# Fitting a nanobody to a RelE/ParE family toxin

A surface that mixes oily side chains with charges and open loops poses a chemical problem: a binder has to cover the hydrophobic parts without stranding polar groups away from water. The site here, on a type II toxin-antitoxin system RelE/ParE family toxin from a Planctomycetota bacterium, offered just such a mixture.

The target sequence: MSRVVLSEAARFDRREITAYTVERFGLAQARRLRDRFEATLNSLAESPLIGRTNEELDPPGRSFRYFVVMKSFIIVYEPTDAGIRVARLLHGARNLAAELDRDAGDED

The starting binder, a nanobody: QVQLVESGGGLVQAGGSLRLSCTASGRTFGILLWAWFRQAPGKEREFLATVIVINDYTYYMDSVKGRFTISRDKGKNTVYLQMDSLKPEDTAVYYCTALVVSRDFDYYWGQGTQVTVSS

Every structure and every effect on binding below was a computational prediction, not a measurement. A script chose the replacements, making each candidate from the best design so far. Residues are numbered sequentially along each chain rather than by an antibody scheme, and CDR1 to CDR3 are the nanobody's binding loops.

## F105W

The binder's F105, in CDR3, rested against target strand residues V76 and R88. With tryptophan there, the binder was predicted to hold on about as strongly, so the starting design stayed. The larger ring also reached target F64 and A87, but the added contact brought no evident gain.

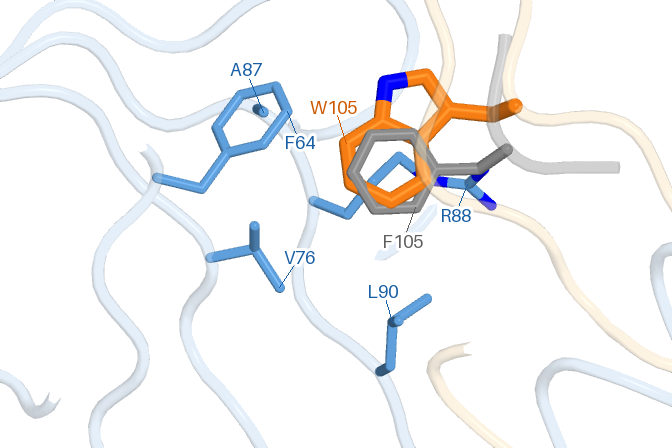
F105W beside target F64, V76, A87 and R88, with the old side chain gray, the new one orange and target residues blue. Dashes in these pictures mark polar contacts in a single prediction; only those that persist from model to model count as bonds in the text.

## I52P

In CDR2, I52 lay against target S72 and I74. After replacement with proline, the modelled interface was plausibly less stable. No reliable pose emerged, perhaps because proline constrains the backbone and removes its hydrogen-bond donor.

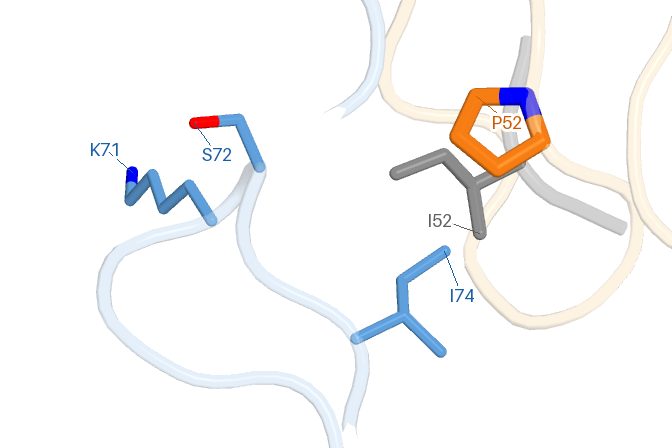
I52P with target K71, S72 and I74.

## I52N

The same isoleucine, beside target S72 and I74, next became asparagine. Carrying I52N, the nanobody was predicted to be a far stronger binder, and it became the best design so far.

N52 kept the contact with target I74, while binder L99 gained target L90 and binder I54 lost target L57. A small polar side chain may suit this loop, though the contacts hardly explained so large a gain.

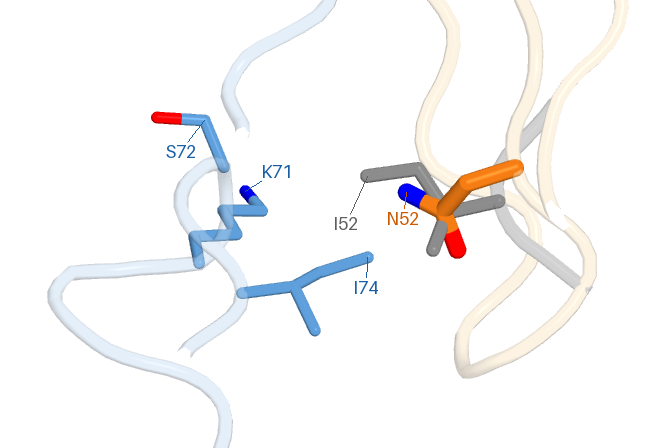
I52N with target K71, S72 and I74.

## I54T

The binder's I54, also in CDR2, nestled against target Y66 and I74. The threonine variant was expected to bind far less tightly than the best design so far. It could not be placed with confidence, suggesting that a smaller, hydroxyl-bearing side chain covered this hydrophobic patch poorly.

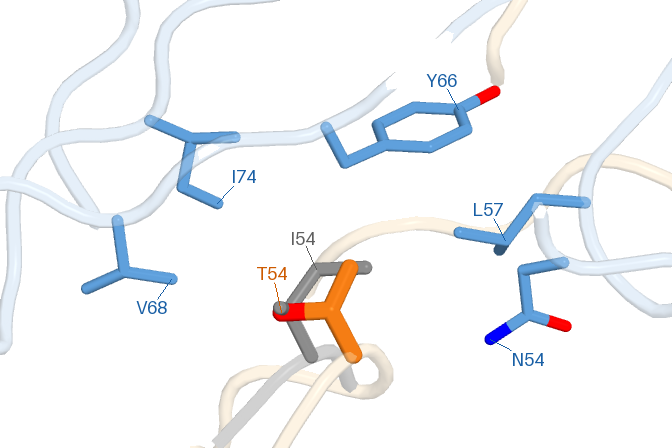
I54T among target L57, Y66, V68 and I74.

## L32W, T50L and L99G

This candidate changed all three loops. Binder L32 had touched target Y66, T50 had grazed target H91 and A93, and L99 had met target L90. Predicted binding deteriorated sharply, and no dependable pose remained. Crowding by tryptophan or lost packing at glycine could have contributed, but no replacement was tested alone.

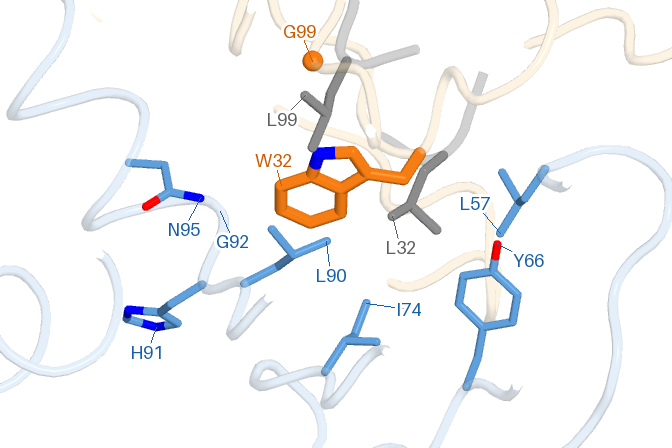
L32W and L99G near target Y66, L90, H91 and G92.

## F105Y

By now, binder F105 touched target F64, V76, A87 and R88, and its backbone hydrogen-bonded to that arginine. Given tyrosine instead, the binder was predicted to bind far more weakly. Only packing against R88 survived. Since the bulkier tryptophan had been tolerated earlier, the likely problem was a hydroxyl in a largely oily pocket.

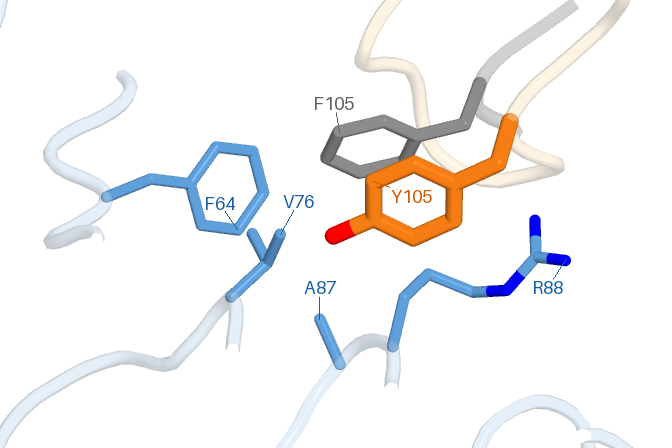
F105Y beside target F64, V76, A87 and R88.

## F29S, L33I and F105W

In CDR1, F29 lay on target D58 and P60, and L33 brushed target G92, while F105 sat in its pocket on the target's strands. After all three replacements, the computed interface was plausibly more stable, making this the best design so far.

S29 touched target E56 and hydrogen-bonded to its backbone, I33 met target L90 and L96, and W105 covered target F64, V76 and R88. Binder R27 also gained hydrogen bonds to the backbone of target L57 and D58. The earlier tie for F105W hinted that CDR1 supplied the gain, but that test used a different background.

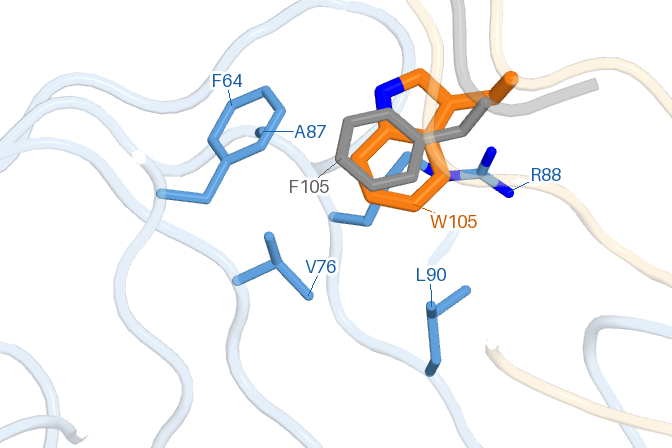
F105W, one of the three replacements, with target F64, V76, R88 and L90.

## S29F, I33L and W34F

Two reversions came with a change at binder W34, which had no lasting target contact. S29 had bonded to target E56, and I33 had touched target L90 and L96. Carrying all three, the nanobody was predicted to be a much weaker binder.

F29 moved to target P60, L33 met target G92 and L96, and F34 stayed out of contact. The hydrogen bonds from binder positions 27 and 29 vanished. A reshaped CDR1 seemed plausible, whether from the reversions or from altered internal packing at position 34.

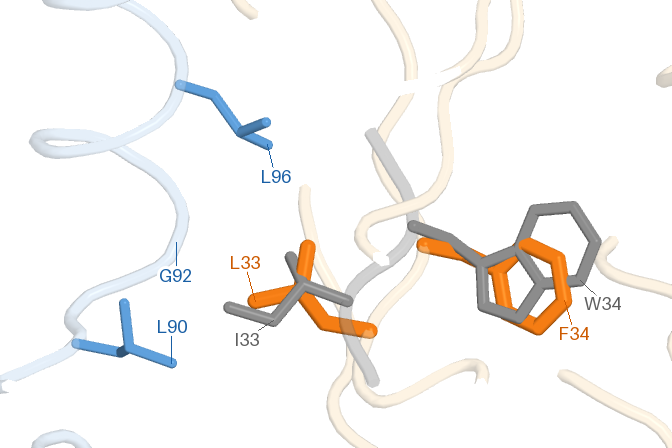
I33L and W34F with target L90, G92 and L96.

## I33M, N55F and W105N

Binder I33 contacted target L90 and L96, N55 touched target V68 and bonded to the backbone of target K71, and W105 filled the strand pocket. The triple variant was expected to bind far less tightly. It gave no trustworthy pose. Losing the large ring at 105 was one plausible cause, inseparable from the other two changes.

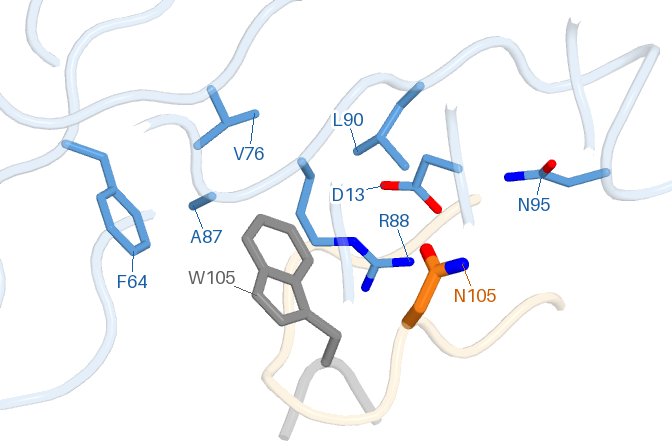
W105N near target F64, V76, A87 and R88.

## A35G, V101D and Y107I

Binder A35 skimmed target L96, and V101 sat against target L57 and F64. Y107 lay along target L96, E99 and L100 and hydrogen-bonded to target R88. Relative to the best design so far, predicted binding fell steeply, leaving the pose uncertain. A carboxylate facing oily residues could have been costly, as could the loss of tyrosine's contacts.

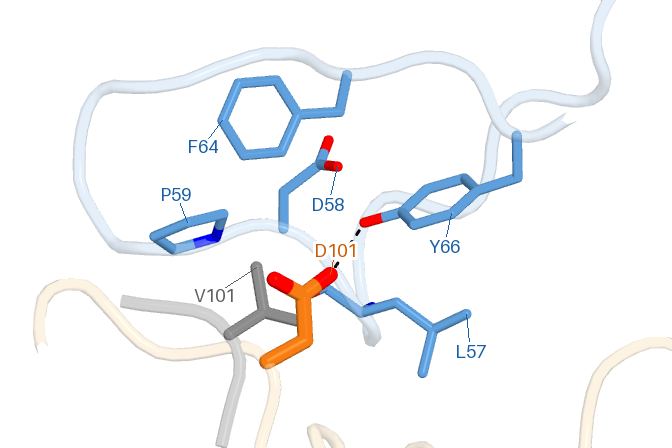
V101D near target L57, D58 and F64.

## N52E

The binder's N52 touched target I74. With glutamate in its place, the binder was predicted to bind less strongly. E52 reached target S72 and I74 and bonded to the backbone of target G92, but binder R27, S29 and F37 each lost a contact. Partly burying a charge may have cost more than the new bond repaid.

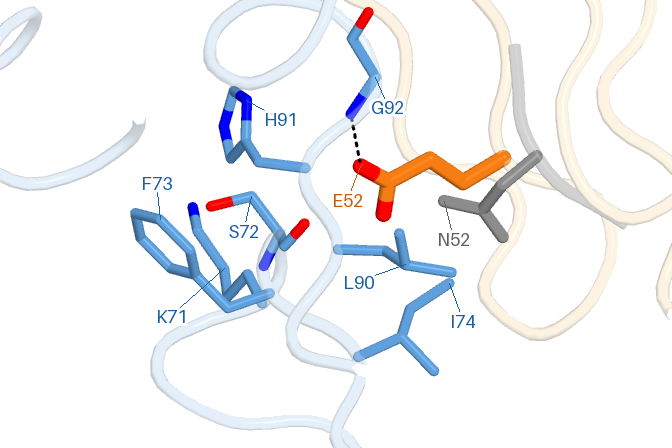
N52E with target S72, I74 and G92.

## N55Y, Y57F and T97G

Binder N55 engaged target V68 and the K71 backbone, Y57 leaned on target K71 and S72, and T97 touched target L100. The modelled interface after these replacements was plausibly less stable.

Y55 met target R52 and V68 and bonded to the backbone of target Y66, F57 touched target V68 and K71, and G97 only grazed target L96. Binder I54 gained contacts as CDR1 lost some, so one loop may have settled at another's expense.

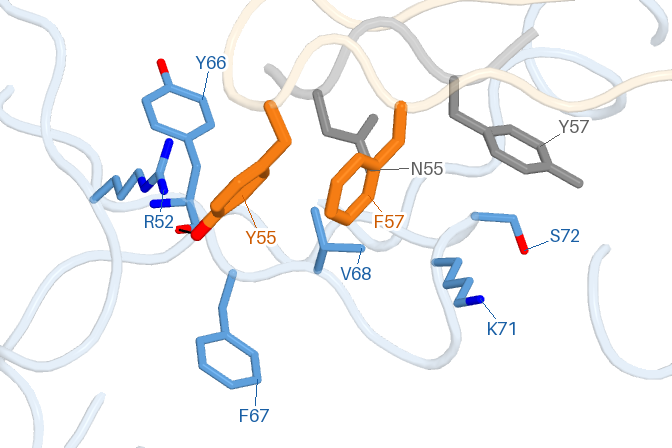
N55Y and Y57F among target R52, Y66, V68 and K71.

## G30S

In CDR1, G30 made only glancing contact with target E56 and L57. Carrying serine, the nanobody was predicted to bind about equally well, and glycine was retained. S30 touched the same residues just as lightly, suggesting room for a small side chain, although binder R27 lost its bond to target L57.

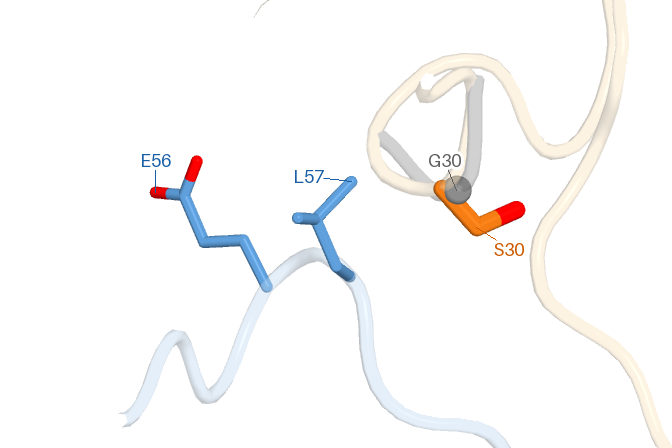
G30S beside target E56 and L57.

## Y57R

The ring of binder Y57, in CDR2, covered target K71 and S72. The arginine variant was expected to bind less tightly. The nanobody adopted a different pose, with R57 forming a salt bridge to target E23, which apparently did not make up for leaving the earlier arrangement.

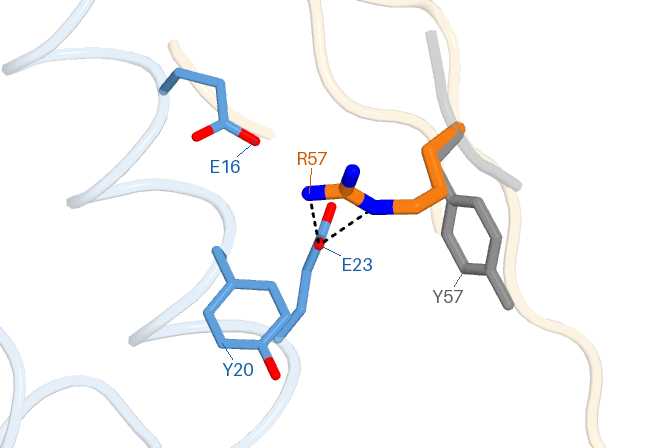
Y57R near target E16, Y20 and E23, with the old binder laid onto the new pose.

## S102H

In CDR3, S102 scarcely reached target P59. With histidine there, predicted binding deteriorated. H102 made no firmer contact, while binder R27 lost its hydrogen bonds and S29 its packing against target E56. The bulkier side chain may have disturbed CDR1 indirectly.

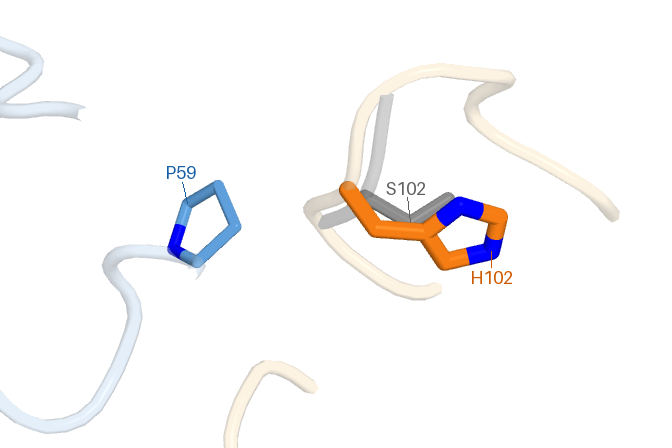
S102H beside target P59.

## R27L

The binder's R27, in CDR1, hydrogen-bonded to the backbone of target L57 and D58. With leucine instead, the binder was predicted to bind more strongly, and this became the best design so far.

L27 made no persistent target contact, and a salt bridge between binder D62 and target R24 disappeared. However, binder G30 formed backbone-to-backbone hydrogen bonds with target E56 and L57, and S29 shifted onto target P59. Removing arginine may have let the two main chains pair more closely.

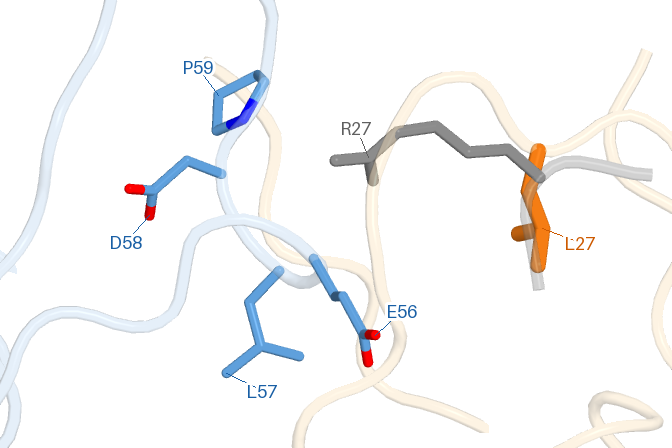
R27L with target E56, L57, D58 and P59.

## N55D

Binder N55 still touched target V68 and bonded to the backbone of target K71. After replacement with aspartate, the interface was predicted to be far less stable. D55 kept the packing but lost the bond. The two side chains are similar in shape, so the likely cause was trading a hydrogen-bond donor for a negative charge.

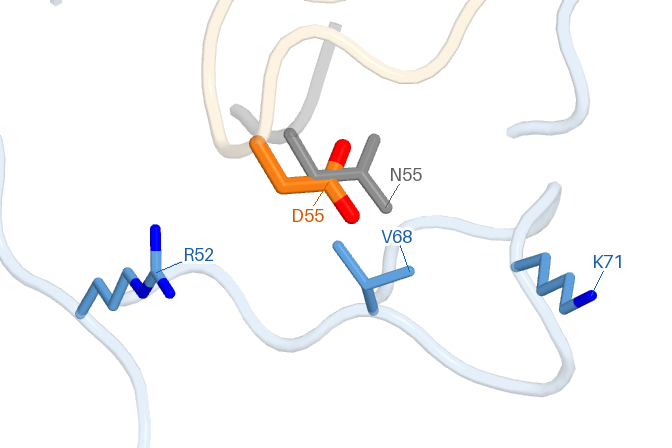
N55D near target R52, V68 and K71.

## R103K

In CDR3, R103 sat near another positive charge, target R62. Carrying lysine, the nanobody was predicted to be much the same binder, so arginine stayed. K103 had no consistent target contact, suggesting that any repulsion had mattered little.

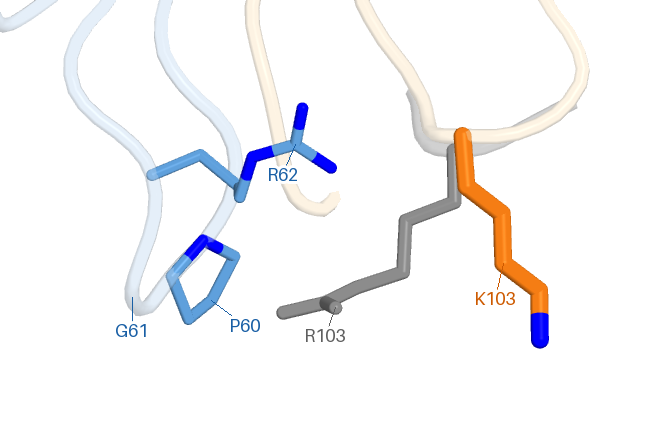
R103K near target P60, G61 and R62.

## S29W

The binder's S29 now rested on target P59. The tryptophan variant was expected to bind less tightly than the best design so far. W29 still touched that proline, but binder G30 lost its backbone bond to target E56. The large ring probably hindered the loops' close approach.

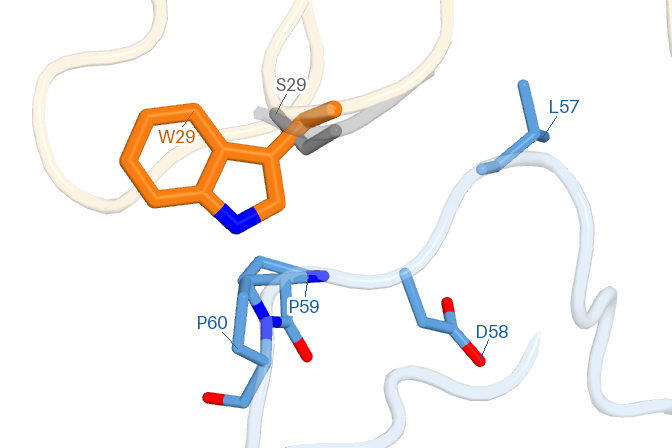
S29W beside target L57, D58, P59 and P60.

## The final design: R27L, F29S, L33I, I52N and F105W

The overall best design carried these five replacements. It had a confidently modelled interface and was predicted to bind far better than the starting nanobody.

Its sequence: QVQLVESGGGLVQAGGSLRLSCTASGLTSGILIWAWFRQAPGKEREFLATVNVINDYTYYMDSVKGRFTISRDKGKNTVYLQMDSLKPEDTAVYYCTALVVSRDWDYYWGQGTQVTVSS

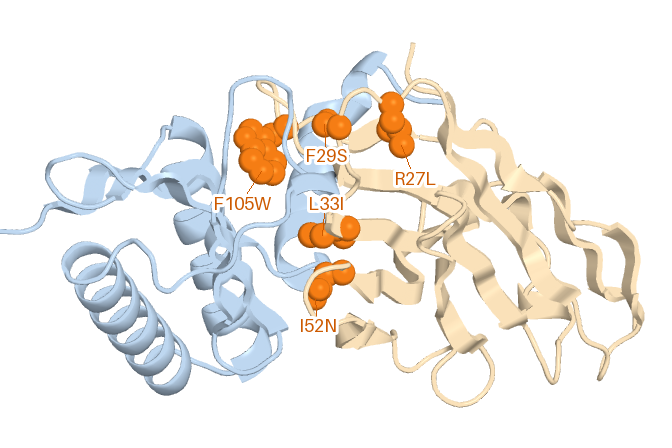
The whole final complex, with the target pale blue, the binder pale orange and side chains that differ from the start as orange spheres.

## What this target wants from a binder

The predictions favored broad hydrophobic coverage. Binder I54 covered target Y66, V68 and I74, and V101 met target L57 and F64. Position 105 suited phenylalanine or tryptophan in the pocket around target F64 and V76. Binder I33 and L99 lay on target L90, while Y107 and framework residues F37, F47 and W109 covered the target helix bearing L96 and L100. Of these binder positions, only 54 and 105 were tested individually.

They also favored precisely placed, neutral polar groups: asparagine at binder position 52, and asparagine at 55 to donate a bond to the target's K71 backbone. CDR1 did best with leucine rather than arginine at 27 and small residues at 29 and 30, its backbone paired with target E56 and L57.

On the binder, the predictions argued against hydroxyls at 54 and 105, acids at 52 and 55, proline at 52, arginine in place of the ring at 57, and extra bulk at 29 or 102. Added contacts alone were a poor guide to predicted binding, because a gain in one loop could come with a loss in another.